Ranked variants of a minibinder against a Bacteroidota MmcQ/YjbR family protein

The target was a DNA-binding protein of the MmcQ/YjbR family from Bacteroidota, or possibly one domain of it. The binding site spanned several strands and the neighboring helices and loops, and presented a mixture of aromatic, aliphatic, polar and charged side chains.

Target sequence: MIKFEEYQKMALSLAGATEQDHFDNPSFRVNNKIFGTYWEKDDKAMLRLSPEDQSVFCAYDENIFYPVKGKWGLQGATFVNLKLVKKKMFKDALNCAYNFMSKKSSPTAPKKKQSIR

The binder was a helical protein of 67 residues that met the site mainly through helix 1, with further contacts from helices 2 and 4.

Starting binder sequence: QNFTPDDQFELYMAMLNYFNKRGASDEVLKKASKLLENRDFDGVRALAKENGLSVEEVDKAIKEFVQ

This is the structural model for those sequences.
């Protein structure tokens, strides 16, 4: 079980992470991109995972981790039941979402292998 | 004035939570999700009206992103 305050503290401890409420929906952002939100009525987080990480977490326990419906769920957006998830598992998922979204400012052009030695 | 993929995702998640907090069924949330994915904002307003939600609040939220 993870309370929202604990989720909030974990998210904001990540480098460059910020919080913004929009339309009464708390969101956590890196590089101004959402990596997580909170749905108070259901006491669940939404995490923007890679499709690969989503598959792993959902396979762990589909009652805890399940895709957002529609296109965004197919792209990795995942709900997490904060009433059921263990702290270590949630922290891992949160870090995965943060890392995935922090890397989406990735290159627009091919990169050569760095070879300076 | 630009409606980026990040703006679309942000509006999508905030609007779905808005509907959810006001008791929207899973069926309604699926409809809202599809309308938002397709940028069918008139459809989102109509869906809000059909479900007794504030069209004014929905319209205001959409306009903050889409301009």

All structures and outcomes below were predicted by a model rather than measured, and real binding may differ. Each variant was made from and compared with the current lead, which at first was the starting design. Mutations always refer to the binder.

1. The mutation p.Glu10Asp left the ranking about the same. In helix 1, Glu10 formed a salt bridge with target Arg29 and rested against target Ile34. Aspartate kept both interactions, and elsewhere binder Glu37 gained contact with target Trp72. The shorter acid apparently still reached its partners, so the length of the side chain mattered little here. The starting design remained the current lead.

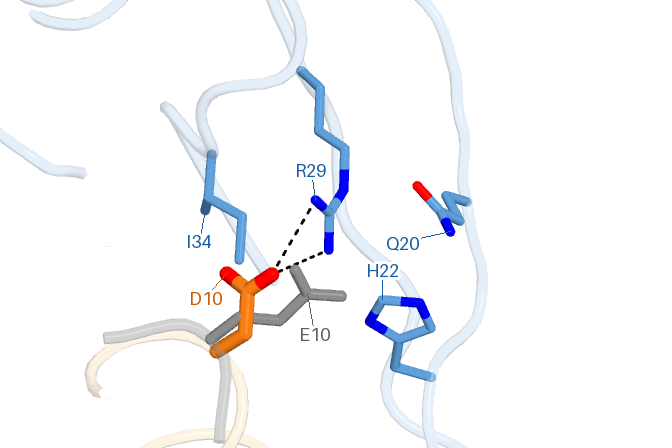
Close-up of p.Glu10Asp, with the old side chain in gray, the new one in orange, and target Gln20, His22, Arg29 and Ile34 in blue. Only one of the repeated predictions is pictured each time, with dashes for its possible hydrogen bonds; a bond that most other predictions lack is treated as absent in the text.

2. The variant p.Leu16Tyr/p.Tyr18Val ranked lower. Leu16 in helix 1 lay against target Trp39, and tyrosine kept that contact while extending to target Phe79. Tyr18 had leaned on target Phe23, whereas valine found no lasting partner. Binder Met15 also lost target Phe23, and binder Lys21 lost its hydrogen bond to the backbone of target Asp24, although new contacts appeared elsewhere. Reduced cover of the Phe23 ring was a plausible cost, but the two mutations were not separated, and neither was kept.

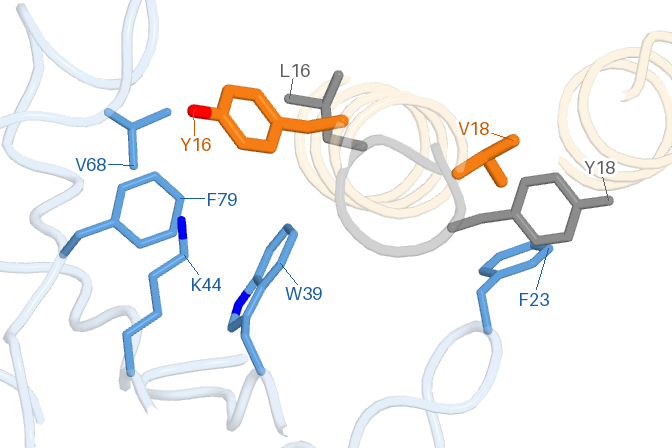
The mutations p.Leu16Tyr/p.Tyr18Val with target Phe23, Trp39, Lys44, Val68 and Phe79.

3. The mutation p.Asn17Arg was predicted to weaken binding greatly. Asn17, on the interface face of helix 1, had formed a hydrogen bond with target Asn25 and fitted against target Trp39. With arginine, the model could not place the binder reliably, so no new contacts could be assigned. A long, charged side chain was probably hard to accommodate in a space that suited a compact, neutral amide. Asn17 was retained.

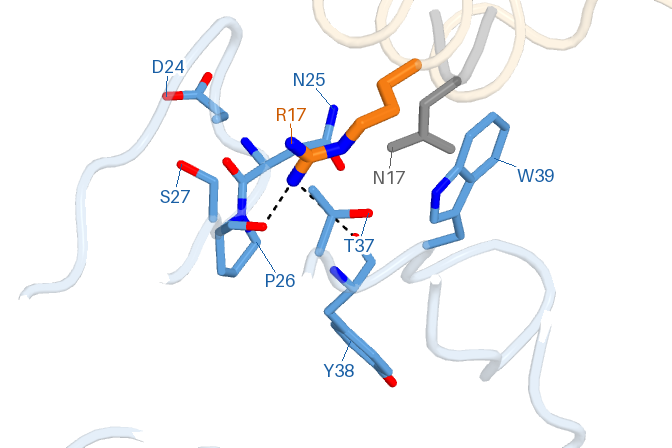
The mutation p.Asn17Arg among target residues including Asp24, Asn25, Tyr38 and Trp39.

4. The pair p.Phe9Tyr/p.Leu16Phe was strongly disfavored by the calculation. Phe9 in helix 1 had been nested among target Ile34, Met46, Arg48 and Trp72, while Leu16 touched target Trp39. The variant gave no trustworthy arrangement of the complex. Tyrosine adds a hydroxyl that needs room and, when buried, a hydrogen-bond partner, and this pocket may have offered neither. The larger ring at position 16 could also have contributed. Both mutations were set aside.

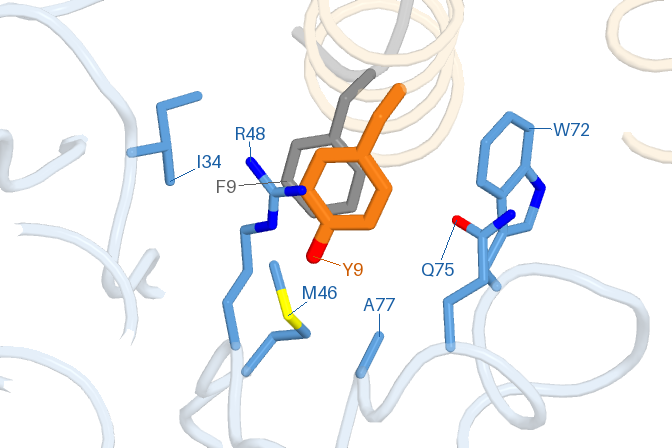
The mutation p.Phe9Tyr with target Ile34, Met46, Arg48, Trp72, Gln75 and Ala77.

5. With p.Tyr12Ala, the design ranked higher and became the current lead. Tyr12 in helix 1 had contacted target Val68 and Trp72 and formed a hydrogen bond to the backbone of target Lys69. Alanine kept only the contact with Trp72. Around it, binder Gln8 gained a hydrogen bond to target Lys71, and binder Asn17 gained one to the backbone of target Tyr38. Binder Met13 shifted from target Trp39 to Trp72, and binder Phe9 lost target Ile34. Removing the ring may have let the helix settle more favorably beside Trp72, which suggested that a side chain can make good contacts of its own and still hinder its neighbors.

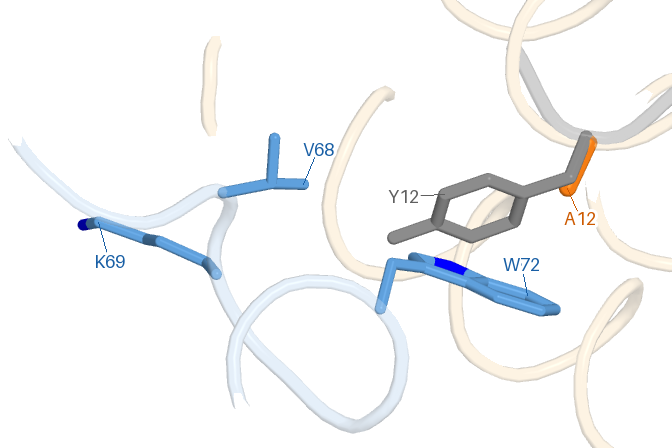
The mutation p.Tyr12Ala beside target Val68, Lys69 and Trp72.

6. The mutation p.Asn20Tyr was expected to hurt binding. Near the end of helix 1, Asn20 touched target Trp39, formed a hydrogen bond with target Asp42, and bonded through its backbone to target Lys41. Tyrosine preserved these interactions and added packing against Lys41 and Asp42. However, hydrogen bonds were lost between binder Asn17 and the target Tyr38 backbone, and between binder Lys21 and target Asn25. The ring seemed to gain local contact at the expense of the nearby polar network, and it was not kept.

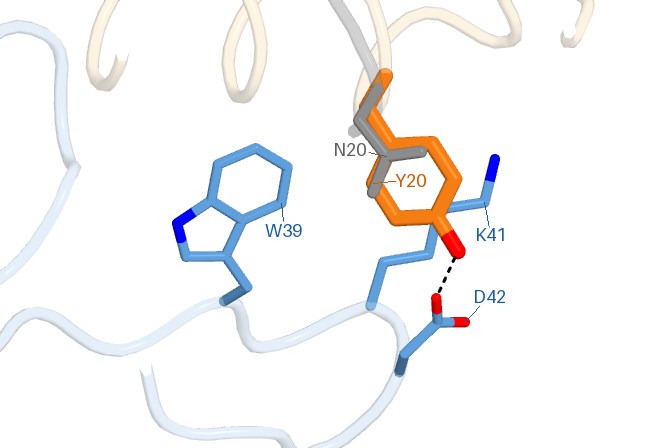
The mutation p.Asn20Tyr with target Trp39, Lys41 and Asp42.

7. The variant p.Met13Tyr ranked far lower. Met13, in the middle of helix 1, lay against target Met46 and Trp72. Tyrosine kept Trp72 and reached target Trp39 and Val68 but gave up Met46, and the hydrogen bond from binder Gln8 to target Lys71 disappeared. Flexible methionine could probably follow the nonpolar surface toward Met46 in a way that a rigid ring with a polar tip could not. The current lead was unchanged.

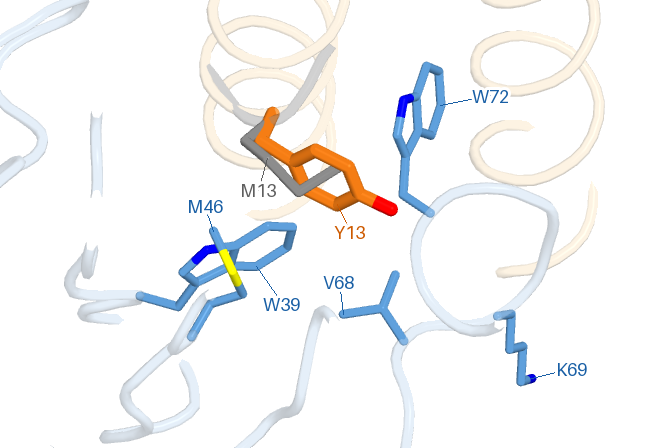
The mutation p.Met13Tyr with target Trp39, Met46, Val68, Lys69 and Trp72.

8. The mutation p.Ala14Ile was predicted to strengthen binding. Ala14 in helix 1 contacted target His22 and Phe23, and isoleucine kept both while extending to target Ile34. Binder Glu10 gained a hydrogen bond to the backbone of that same Ile34, and binder Met15 lost contact with target Phe23. The larger aliphatic side chain probably filled space that the methyl group had left open, burying more nonpolar surface. It joined p.Tyr12Ala in the current lead.

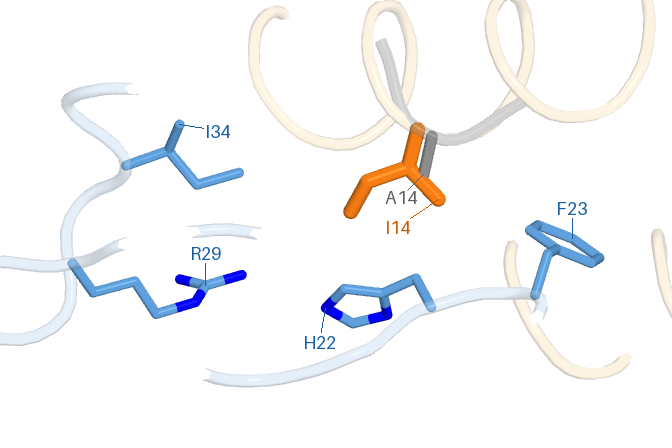
The mutation p.Ala14Ile with target His22, Phe23, Arg29 and Ile34.

9. Carrying p.Phe9Tyr/p.Leu16Tyr, the design was much less likely to bind, by the model. In the current lead, Phe9 sat among target Met46, Arg48, Trp72 and Ala77, and Leu16 still met target Trp39. The variant could not be positioned with confidence and was dropped. Tyr16 had been compatible with a defined complex in variant 2, whereas both variants containing Tyr9 lacked one. This pointed to the hydroxyl at position 9 as the likelier cause, although that mutation was never tested alone.

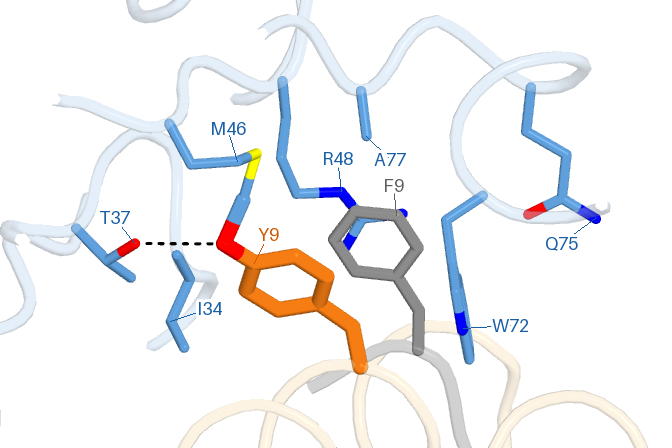
The mutation p.Phe9Tyr among target residues including Met46, Arg48, Trp72 and Ala77.

10. The combination p.Asn17Gly/p.Ser33Ala ranked far below the current lead. Asn17 had fitted against target Asn25 and Trp39 and bonded to the backbone of target Tyr38, while glycine offered only a backbone hydrogen bond to Asn25. In helix 2, Ser33 had formed a hydrogen bond with target Trp72, which alanine merely grazed. The backbone bond from binder Asn20 to target Lys41 was also lost. Each mutation removed a polar interaction, and glycine may also have loosened helix 1, so the effect could not be assigned to either. Neither was carried forward.

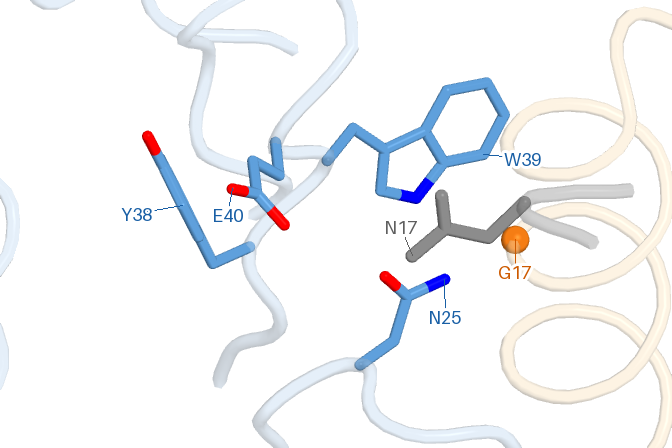
The mutation p.Asn17Gly with target Asn25, Tyr38, Trp39 and Glu40.

11. The mutation p.Leu16Pro was expected to hurt binding severely. Leucine had rested on target Trp39, but proline hardly reached it. Contacts also shifted along the helix. Despite some gains around target His22, Phe23 and Asn25, binder Asp6 lost a salt bridge to target Lys104, binder Phe9 lost target Ala77, and binder Glu10 lost its bond to the target Ile34 backbone. Proline cannot donate the backbone hydrogen bond that a helix needs, so it probably distorted helix 1. Leu16 stayed in place.

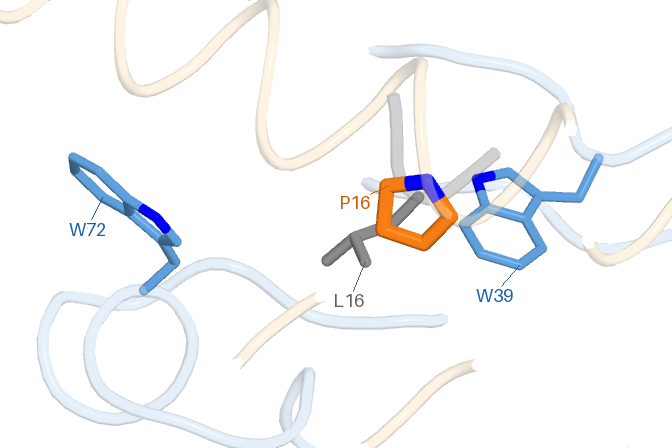
The mutation p.Leu16Pro with target Trp39 and Trp72.

12. The pair p.Glu10Asp/p.Ala61Ile was favored by the calculation, and both mutations entered the current lead. Asp10 kept the packing and backbone hydrogen bond with target Ile34 but lost the salt bridge to target Arg29. In helix 4, Ile61 contacted target Phe23, as alanine had. Nearby, binder Lys60 gained contact with target Phe23 and binder Glu64 with target His22, while binder Ile14 and Lys21 lost their contacts with Phe23. Binder Phe9 also reached target Gln75. Because p.Glu10Asp alone had been neutral, closer engagement of this target loop by helix 4 was a reasonable explanation. That earlier test used a different background, however, and p.Ala61Ile was not isolated.

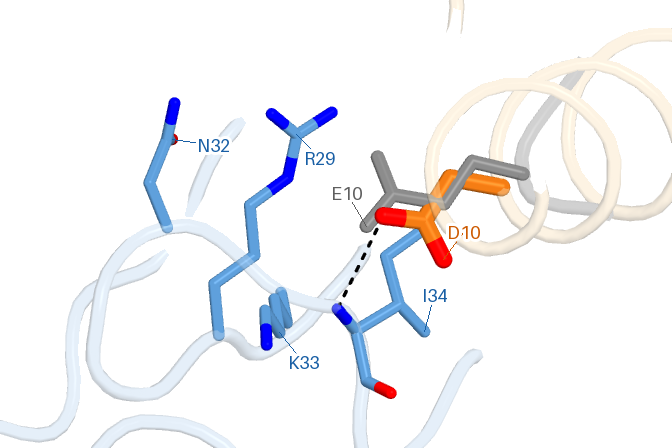
The mutation p.Glu10Asp with target Arg29, Asn32, Lys33 and Ile34.

13. The variant p.Asn17Gln/p.Lys21His ranked about level with the current lead. Gln17 reproduced the contacts of asparagine with target Asn25, Tyr38 and Trp39 and added a hydrogen bond to the backbone of target Pro26. Lys21 had bonded to the target Asp24 backbone and formed a salt bridge with target Glu40. Histidine instead lay against Asn25 and formed a hydrogen bond with Glu40. Binder Phe9 lost target Met46, and binder Asn20 lost its backbone bond to target Lys41. Gains and losses appeared to cancel, and the pair was not adopted.

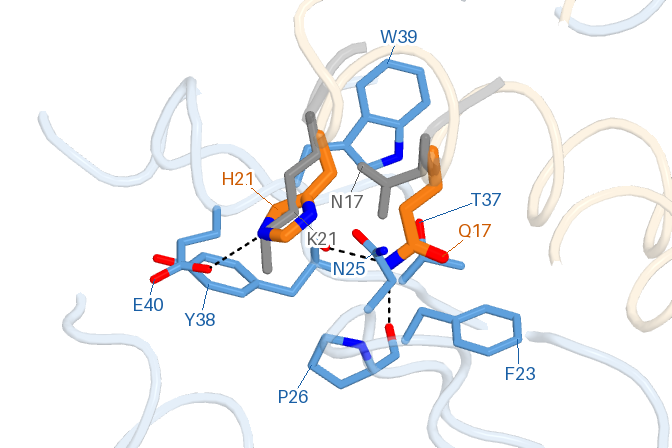
The mutations p.Asn17Gln/p.Lys21His among target residues including Asn25, Pro26, Tyr38, Trp39 and Glu40.

14. With p.Ile14Leu, predicted binding was essentially unchanged. Leucine contacted target His22 and Ile34 just as isoleucine did, and binder Lys21 gained a salt bridge to target Asp24. Together with variant 8, this suggested that position 14 benefited from aliphatic bulk, with little preference for where the side chain branched. The current lead kept Ile14.

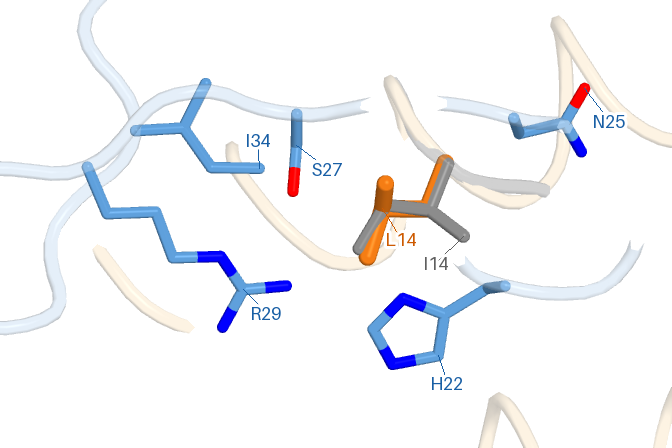
The mutation p.Ile14Leu with target His22, Asn25, Ser27, Arg29 and Ile34.

15. The mutation p.Gly23Asn was neither favored nor disfavored by the calculation. Gly23, in the loop after helix 1, only brushed target Lys41, whereas asparagine formed a hydrogen bond with it. A bond at the rim of an interface competes with water and restrains a mobile side chain, which may explain why it brought no clear benefit. Glycine was retained.

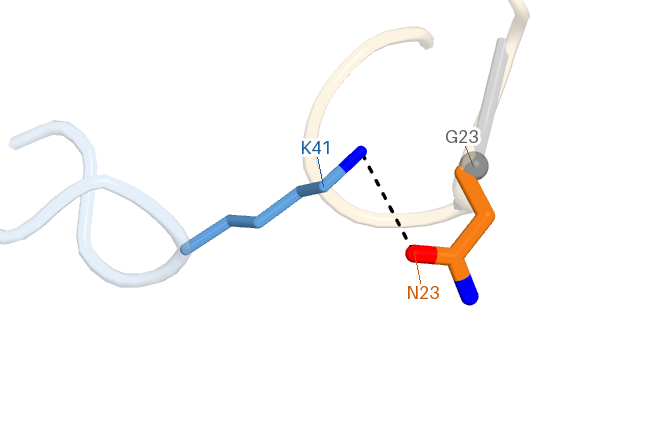
The mutation p.Gly23Asn beside target Lys41.

16. The variant p.Arg22Lys was about as likely to bind as the current lead, by the model. At the end of helix 1, Arg22 made only glancing contact with target Phe23 and Asn25, and lysine made no persistent contact. The exchange preserved the positive charge at a position that seemed to contribute little to the interface. It was not carried forward.

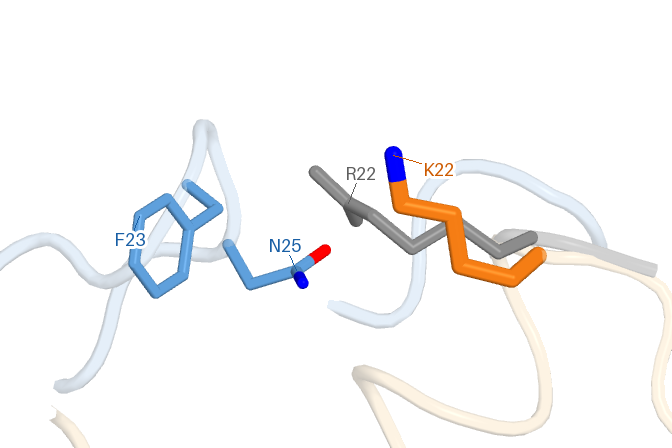
The mutation p.Arg22Lys with target Phe23 and Asn25.

The best design overall was variant 12, which differed from the start by p.Glu10Asp/p.Tyr12Ala/p.Ala14Ile/p.Ala61Ile. It ranked far higher than the starting design, and its interface was predicted with confidence.

Final binder sequence: QNFTPDDQFDLAMIMLNYFNKRGASDEVLKKASKLLENRDFDGVRALAKENGLSVEEVDKIIKEFVQ

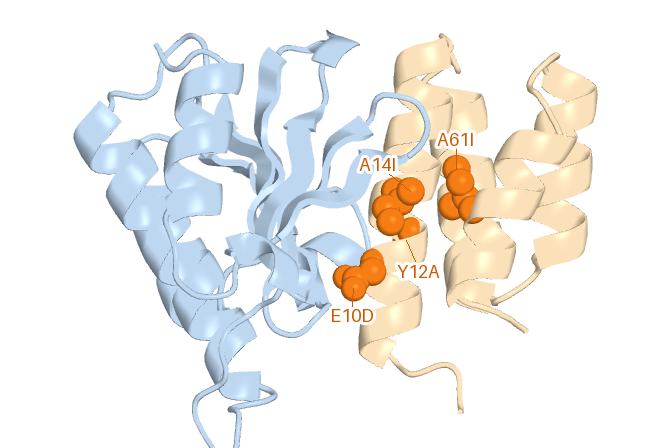
The whole final complex, with the target in pale blue, the binder in pale orange, and the side chains that differ from the start as orange spheres.

Taken together, the predictions favored an unbroken helix 1 with side chains closely matched in size to the target surface. Its nonpolar center comprised phenylalanine at position 9, in the pocket lined by target Met46, Arg48 and Trp72, flexible methionine at 13, and leucine at 16 against target Trp39. A small residue was preferred at position 12, beside target Trp72, and a larger aliphatic one, isoleucine or leucine, at 14, between target His22 and Ile34.

Around this center, the predictions favored neutral amides at binder positions 17 and 20, with glutamine tolerated at 17 when paired with His21. Either acid served at position 10, and binder Asp6, which was never varied, paired with target Lys33, Arg48 and Lys104. In the best design, binder Tyr18 and helix 4, including Ile61, covered target Phe23, while binder Ser33, Leu36 and Glu37 in helix 2 flanked target Trp72.

The calculation disfavored tyrosine at binder positions 12, 13 and 20, proline at 16 and arginine at 17. Variants containing Tyr9, Gly17 or Val18 also ranked lower, the first two by a wide margin, although each carried a second mutation. The changes at peripheral positions 22 and 23 made little difference. Added contacts alone did not ensure a higher rank, and the favored designs appeared to fill open nonpolar space while preserving the fit along the middle of helix 1.